Client: The target is an OmpA family protein from bacteria, and the binder is a nanobody.

Target sequence: MPDAATKLQIQELLNKIQDAYFDFARHTLRPDAETALRANSKTLSEIIQQYPDFRLTVEGYCDERGSDEFNMALGDARAKQAKDYLVSLGLPGGQLKTVSYGKEKQVCTEHDEDCWQKNRRAHLTQAQ

Starting nanobody, numbered sequentially along the chain: EVQLVESGGGLVQAGGSLRLSCVASGIILGNRLLAWYRQPPGNERDWVATILGTVTDYADSVKGRFTVSRDNAKNTLYLQMNSLEPEDTATYYCWDDTLDIWGQGTLVTVSS

The two are predicted to dock like this:
Amino acid sequence: MPDAATKLQIQELLNKIQDAYFDFARHTLRPDAETALRANSKTLSEIIQQYPDFRLTVEGYCDERGSDEFNMALGDARAKQAKDYLVSLGLPGGQLKTVSYGKEKQVCTEHDEDCWQKNRRAHLTQAQ
Amino acid sequence: EVQLVESGGGLVQAGGSLRLSCVASGIILGNRLLAWYRQPPGNERDWVATILGTVTDYADSVKGRFTVSRDNAKNTLYLQMNSLEPEDTATYYCWDDTLDIWGQGTLVTVSS
């Protein structure tokens, strides 16, 4: 584990990380999601260069619509698409893992498209 | 070239059943996210059912009556339609999420 100062530096870089957003019922990366992941890959490469033991979790999320079971599968597919794209850009696959939260951790609870879009995402965070 | 070709449509009386097929060529369906949509005459295309791996989801209007399934040995997506109603009259399309491609459609007409 890095010391406290290094943890703060990593967190500052992680604050620059962007979510990759998805269309309703899709797990395919949109062009804006690819752009975000390309920017993320540069930041993540910088982190890994400074801290080679760094590990990343790619979290997949869905909006509230549909069954819990389907949304767990869809979230997993979204996380895998984002991870695979990052690996294609040169990130070490062994340092990235995926998890799905389906519709369990909504960042927005209103029942409208603006809110649903915020929930349809892949979110990148430091693995524990 | 990649193609999705639907078949199995036709004229059926209310309460009847049909099974639609969507045969893929140029890709392996595998565990892809695939869906059925339908376009009633004079209306927009409506979502009907989706399959992702072994998990399925359905529009409320067809739950309990329609079943989506996949036969990977035949590279074919199916829609089993039971207890058909006149409101189910539409052209049915299969769709692949990864490539965002559609079949040409198969017409289902449900008479009262």

Every structure and binding effect discussed here is a computed estimate, and only experiments could confirm it.

The first trial changes CDR3. True or false: T98L would boost the binder's predicted affinity for the target?

Consultant: False; predicted affinity goes down, so the starting sequence remains the working design. Thr98 only grazes the target's His27 and Thr28. With Leu98 the model gives no reliable placement, so the new contacts are unknown. A plausible reason is that leucine gives up a polar hydroxyl beside polar neighbours.

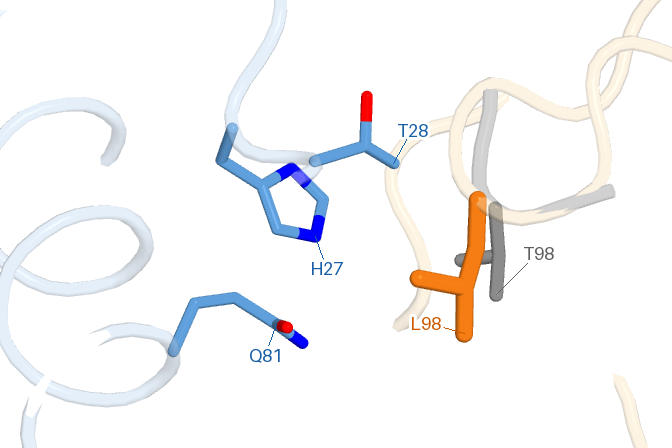
T98L in close-up, with the old side chain in gray, the new one in orange and the target's His27, Thr28 and Gln81 in blue. Dashes in these pictures mark polar contacts in a single prediction; the discussion ignores those that don't recur across predictions.

Client: The next trial is also in CDR3. Is D100N tolerated without loss of predicted affinity?

Consultant: No, predicted affinity is lost, and Asp100 stays. In the working design this residue lies at the edge of the contact, lightly touching the target's Arg26. The model cannot settle on a pose for Asn100. Asparagine is close to aspartate in size but carries no charge, so the likely cost is a weaker attraction to the positive arginine.

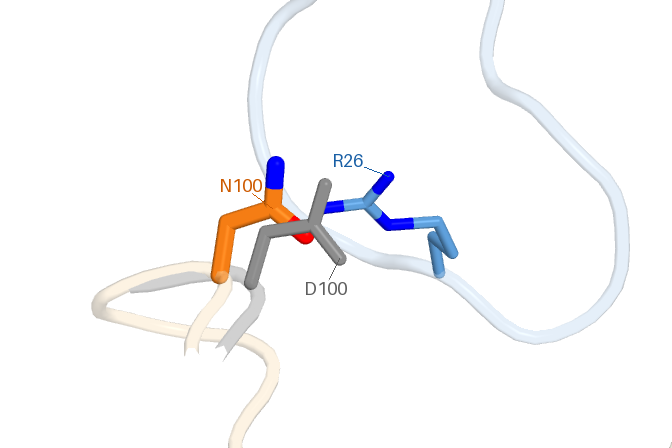
D100N in close-up, with the target's Arg26.

Client: Now two mutations arrive together in CDR2. Classify the effect of L52I plus V55A on predicted binding: increased, decreased or unchanged?

Consultant: Increased, and the pair enters the working design. Leu52 rests on the target's Ala73 and Leu74; Ile52 keeps Ala73 but trades Leu74 for Phe70. Val55 touches the target's Glu69, Phe70 and Ala73, while the smaller Ala55 keeps only the first two. The patch stays nonpolar at both positions. Because the mutations come together, this trial cannot say which one helps.

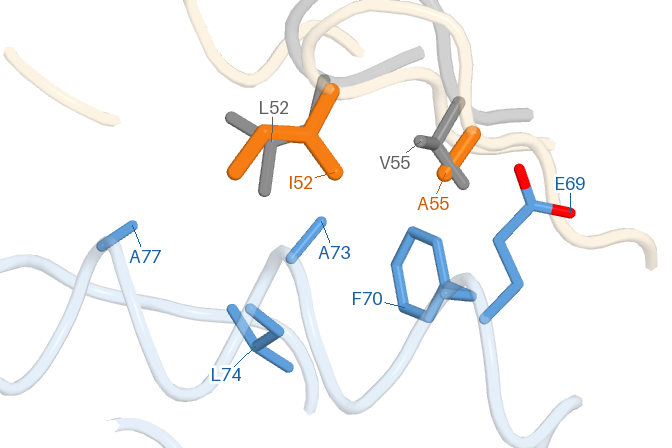
L52I and V55A in close-up, with the target's Glu69, Phe70, Ala73, Leu74 and Ala77.

Client: Staying in CDR2, describe the predicted binding consequence of the D57S variant.

Consultant: Improvement. Ser57 joins the working design. Both the old aspartate and the new serine lie against the target's Phe70, so the main contact survives. Elsewhere, the binder's Asp97 gains a contact with the target's Thr28. The probable benefit is the removal of a negative charge from beside a nonpolar aromatic ring.

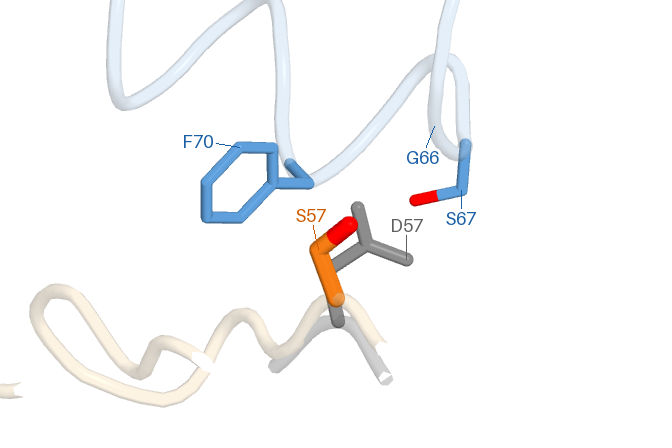
D57S in close-up, with the target's Gly66, Ser67 and Phe70.

Client: For the T50D variant, at the start of CDR2, what is the direction of any change in predicted binding?

Consultant: Downward, and by a large margin, so Thr50 is kept. Thr50 sits against the target's Phe70. The model finds no dependable pose for Asp50, so its contacts cannot be read. The inference is that a charged carboxylate is poorly suited to a place facing a phenylalanine.

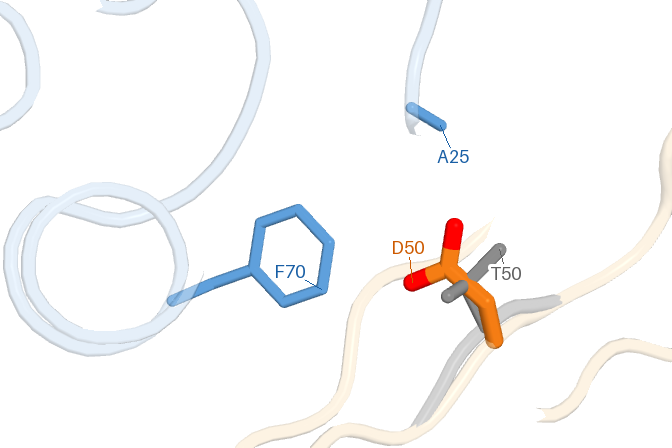
T50D in close-up, laid onto the earlier design's pose, with the target's Ala25 and Phe70.

Client: Back to CDR3. Does D97H favour predicted binding or disfavour it?

Consultant: It disfavours it strongly, and Asp97 stays in the working design. Asp97 is the busiest polar residue in the interface. Its side chain forms a salt bridge with the target's Arg26 and hydrogen bonds to His27 and Thr28, while its backbone also hydrogen-bonds to Arg26. No trustworthy pose emerges for His97. Histidine has no negative charge to offer, so it presumably forfeits the salt bridge.

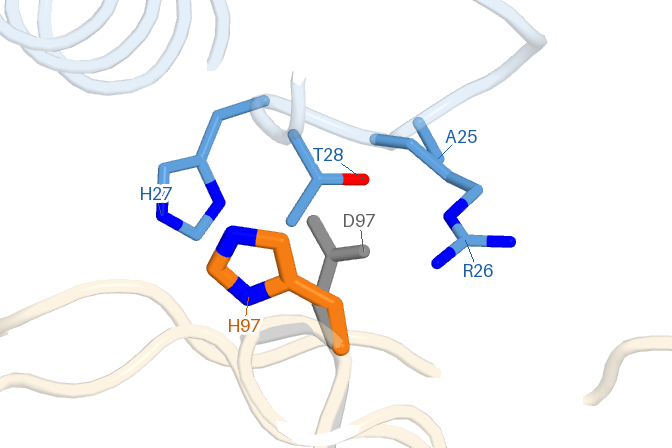
D97H in close-up, laid onto the earlier design's pose, with the target's Ala25, Arg26, His27 and Thr28.

Client: Position 50 again, with a different residue. True or false: T50S would boost the predicted affinity?

Consultant: True, predicted affinity goes up, and Ser50 enters the working design. Serine is slightly smaller than threonine, equally uncharged, and still meets the target's Phe70. Around it, the binder's Thr56 gains a backbone hydrogen bond to the target's Ser67, while Asp97 loses its contact with Thr28. The new hydrogen bond may contribute, but these mixed changes do not fully explain the gain.

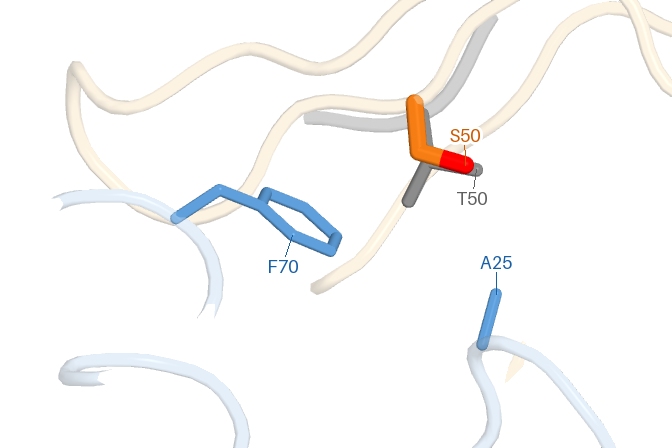
T50S in close-up, with the target's Ala25 and Phe70.

Client: From that serine, is S50P tolerated without loss of predicted affinity?

Consultant: Yes, it is tolerated, with predicted affinity about unchanged. With no gain, Ser50 stays. Pro50 still touches the target's Phe70. The binder's Ser57 picks up a side-chain hydrogen bond to the backbone of Ser67, but Ala55 loses Phe70 and Asp97 loses its hydrogen bond to Thr28. These gains and losses may roughly cancel.

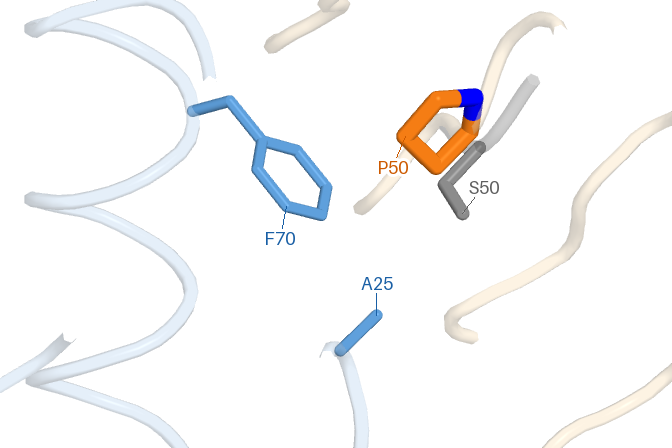
S50P in close-up, with the target's Ala25 and Phe70.

Client: This trial moves to CDR1. Classify the effect of L33Q on predicted binding: increased, decreased or unchanged?

Consultant: Decreased, and heavily, so Leu33 is retained. Leu33 makes only light contact with the target's Ala25, Arg26, His27 and Leu74. Gln33 looks busier: it hydrogen-bonds to His27 and to the backbone of Ala25. Even so, the prediction falls. One likely cost is placing a polar amide where a nonpolar side chain had been. The contact list alone would not have foretold this result.

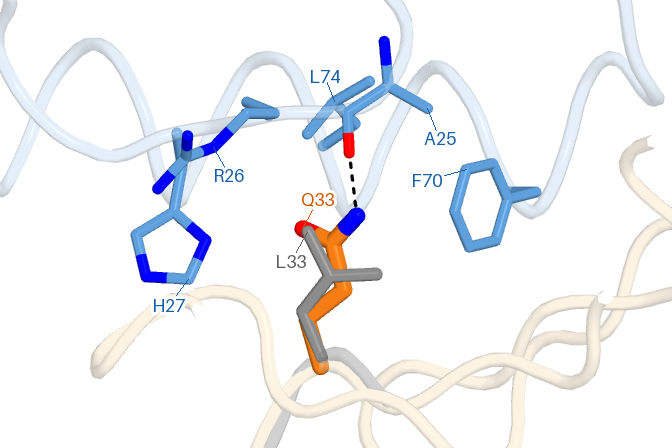
L33Q in close-up, with the target's Ala25, Arg26, His27, Phe70 and Leu74.

Client: In CDR2, describe the predicted binding consequence of the I52F variant.

Consultant: Decline, and a large one. Ile52 remains in the working design, where it touches the target's Phe70 and Ala73. Phe52 keeps both and reaches Leu74 and Ala77 as well. Meanwhile the binder's Asp97 loses its packing against His27 and its hydrogen bond to Thr28. Phenylalanine's bulk probably disturbs the neighbouring contacts more than its extra reach repays.

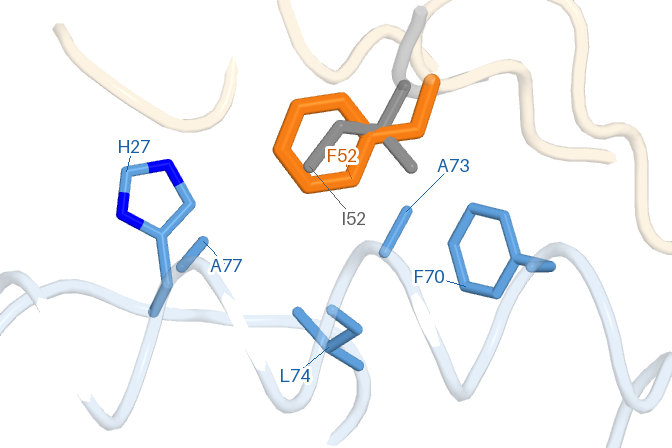
I52F in close-up, with the target's His27, Phe70, Ala73, Leu74 and Ala77.

Client: Asp97 comes up again, this time with its charge preserved. For D97E, what is the direction of any change in predicted binding?

Consultant: Downward, plainly though not drastically, and Asp97 stays. Glu97 retains the backbone hydrogen bond to the target's Arg26 and the side-chain hydrogen bonds to His27 and Thr28. It even adds one to the backbone of Thr28. What disappears is the salt bridge with Arg26. Glutamate is longer than aspartate, so the likely problem is size rather than charge.

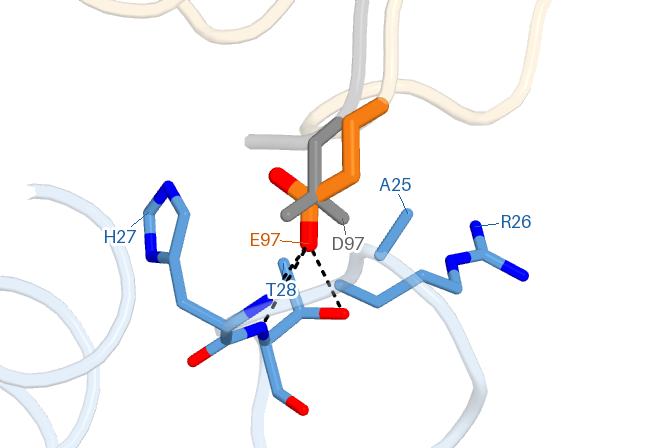
D97E in close-up, with the target's Ala25, Arg26, His27 and Thr28.

Client: And a small, neutral residue at the same place: does D97S favour predicted binding or disfavour it?

Consultant: It disfavours it strongly, leaving Asp97 in the working design. The model offers no firm pose for Ser97, so its remaining contacts are uncertain. Serine is polar but uncharged, which rules out the salt bridge that Asp97 forms with the target's Arg26. That loss is the likeliest reason.

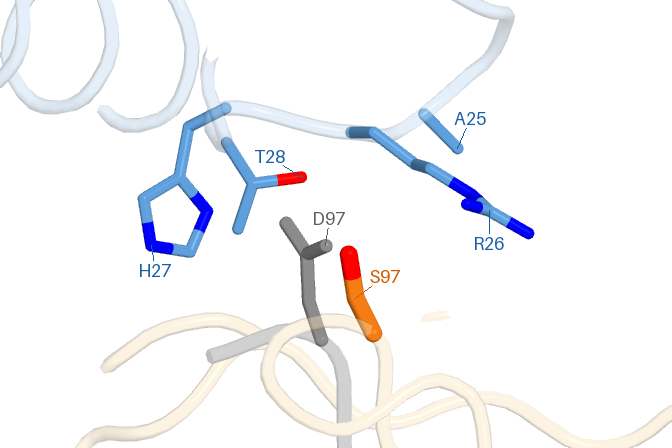
D97S in close-up, with the target's Ala25, Arg26, His27 and Thr28.

Client: Returning to CDR2, true or false: S50E would boost the predicted affinity?

Consultant: False; predicted affinity drops sharply, and Ser50 stays. Glu50 still lies against the target's Phe70 and gains Ala25, so contact is not what it lacks. The more probable fault is its negative charge, set against two nonpolar side chains.

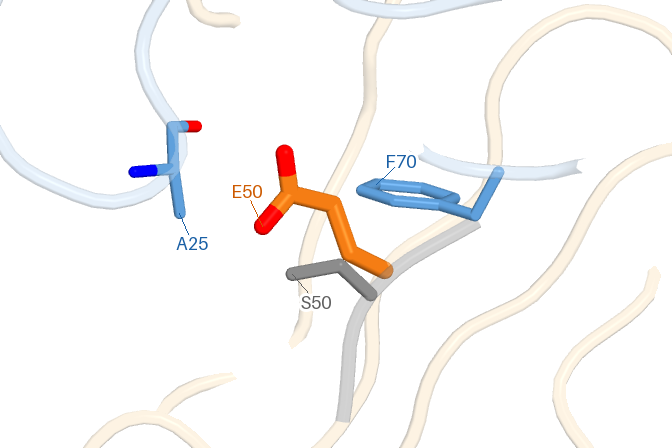
S50E in close-up, with the target's Ala25 and Phe70.

Client: Is I52L, which restores the starting residue at position 52, tolerated without loss of predicted affinity?

Consultant: Yes, tolerated, with predicted affinity about level; the working design keeps Ile52. Leu52 holds the target's Phe70 and Ala73 and adds Leu74. Isoleucine and leucine are equally nonpolar and alike in size, which fits the small effect. It also hints that V55A may have mattered more in the earlier pair, though the surroundings have changed since then.

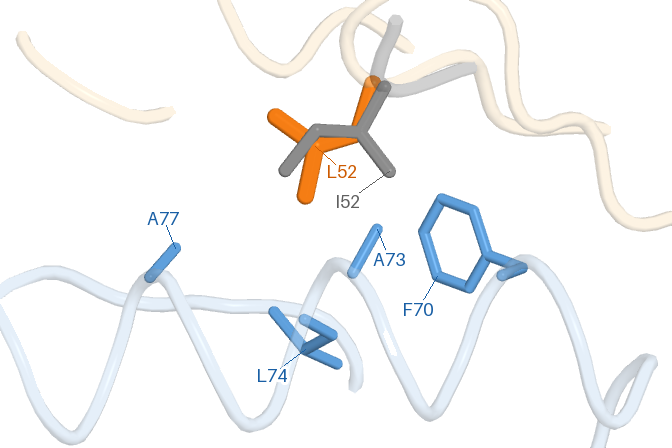
I52L in close-up, with the target's Phe70, Ala73, Leu74 and Ala77.

Client: Classify the effect of T54K, also in CDR2, on predicted binding: increased, decreased or unchanged?

Consultant: Unchanged, more or less, so Thr54 is kept. Thr54 makes only marginal contact with the target's Glu69. Lysine could in principle attract that acidic residue, but Lys54 shows no lasting contact with the target. That fits a position contributing little either way.

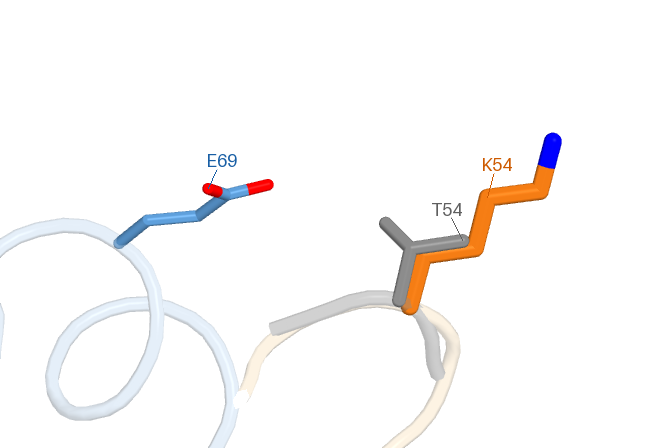
T54K in close-up, with the target's Glu69.

Client: Position 57 now holds serine. Describe the predicted binding consequence of the S57F variant.

Consultant: Improvement. Phe57 replaces Ser57 in the working design. Serine touches only the target's Phe70, whereas Phe57 also reaches Phe24, Arg65 and Gly66. Two backbone hydrogen bonds vanish, from the binder's Thr56 to Ser67 and from Asp97 to Arg26. The broad nonpolar contact of a large aromatic side chain apparently outweighs them.

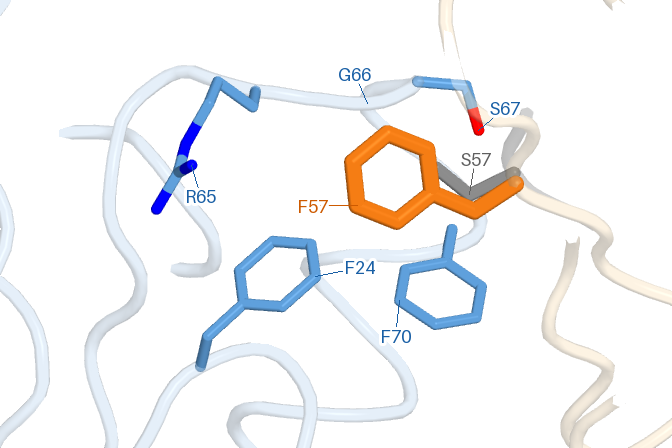
S57F in close-up, with the target's Phe24, Arg65, Gly66, Ser67 and Phe70.

Client: Another pair: L33I in CDR1 with F57P in CDR2. What is the direction of any change in predicted binding?

Consultant: Downward, by a large margin, and neither mutation is carried forward. In the working design Leu33 contacts the target's Arg26, His27 and Phe70, while Phe57 covers Phe24, Arg65, Gly66 and Phe70. Neither replacement has a pose worth trusting. Proline is much smaller than phenylalanine and has no aromatic ring, so losing that coverage is a reasonable suspect. Still, the pair cannot show how the blame divides.

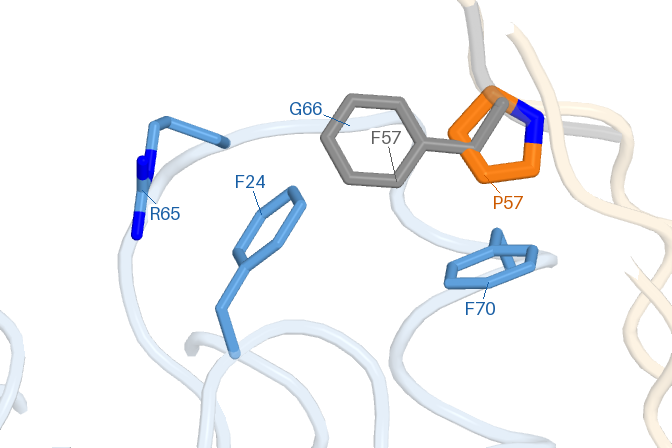
F57P in close-up, laid onto the earlier design's pose, with the target's Phe24, Arg65, Gly66 and Phe70.

Client: Does A55I, which puts a bulkier residue in CDR2, favour predicted binding or disfavour it?

Consultant: It disfavours it, and Ala55 stays. Ile55 touches the same target residues as alanine, Glu69 and Phe70. Nearby, Ile52 gains Leu74, but Leu33 loses Arg26 and Phe70. The added bulk probably costs more in its surroundings than it earns directly.

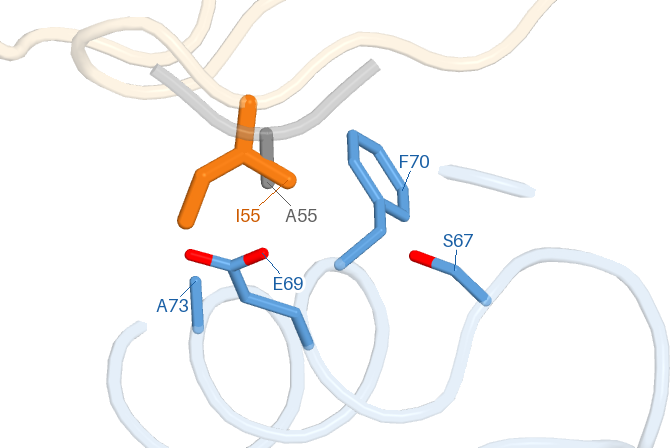
A55I in close-up, with the target's Ser67, Glu69, Phe70 and Ala73.

Client: True or false: F57M would boost the predicted affinity?

Consultant: False; predicted affinity stays about level, and Phe57 is kept. Met57 still covers the target's Phe24, Gly66 and Phe70, losing only Arg65. Methionine is also large and nonpolar, which likely explains why it serves nearly as well without a ring.

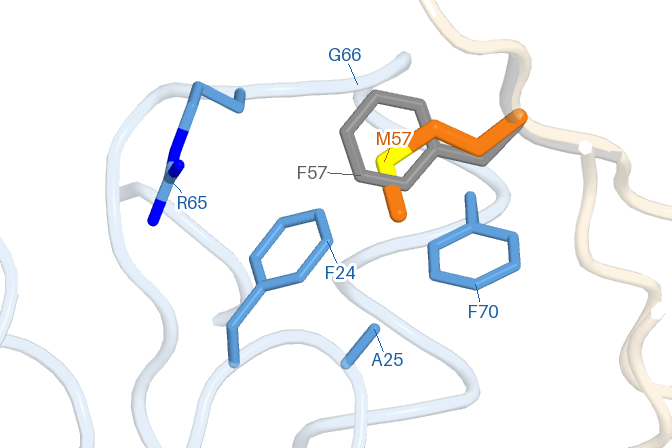
F57M in close-up, with the target's Phe24, Ala25, Arg65, Gly66 and Phe70.

Client: Which design stands at the end?

Consultant: The working design after S57F is the overall best, predicted to bind far better than the start. It carries T50S, L52I, V55A and, at position 57, phenylalanine in place of the original aspartate.

Final design: EVQLVESGGGLVQAGGSLRLSCVASGIILGNRLLAWYRQPPGNERDWVASIIGTATFYADSVKGRFTVSRDNAKNTLYLQMNSLEPEDTATYYCWDDTLDIWGQGTLVTVSS

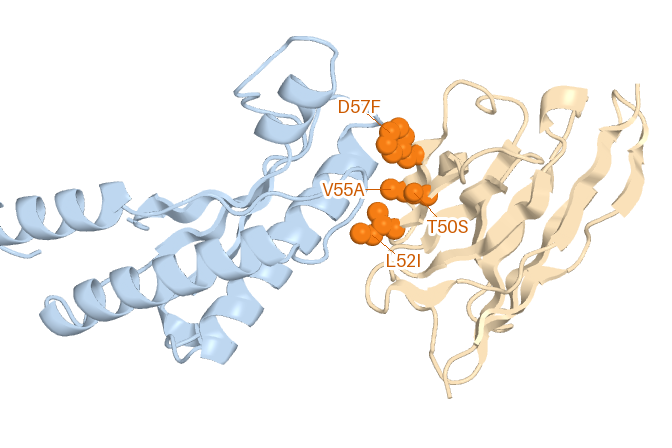
The whole final complex, with the target in pale blue, the binder in pale orange and the side chains that differ from the start as orange spheres.

Client: So what does this target want from a binder?

Consultant: The predictions favour two kinds of contact side by side. The first is a nonpolar CDR2 surface against the target's Phe70 and its neighbours. Position 57 does best with a large nonpolar side chain, phenylalanine or methionine; serine is weaker and aspartate weaker still. Position 52 suits isoleucine or leucine, but not bulky phenylalanine. Position 55 appears to want something small: alanine arrives in a helpful pair, and isoleucine in its place does harm. Position 50 needs a small, uncharged residue; serine beats threonine, proline matches serine, and both acids fail badly.

The second is an acidic CDR3 facing the target's Arg26, His27 and Thr28. Asp97 is the centrepiece, and neither histidine, serine nor even glutamate replaces it. Asp100 is best left charged, as the final model pairs it with Arg26. Thr98 is best left polar, and there it hydrogen-bonds to His27.

In CDR1, Leu33 should stay nonpolar, since glutamine is costly despite new hydrogen bonds; isoleucine remains unresolved, having been tried only alongside F57P. Position 54 seems to matter little, at least for lysine.

What to avoid, then, is acid against Phe70, excess bulk at 52 or 55, and any loss of the aspartate at 97. A longer list of contacts is no guarantee either: Gln33, Phe52 and Glu50 all gain some, yet are predicted to bind far worse.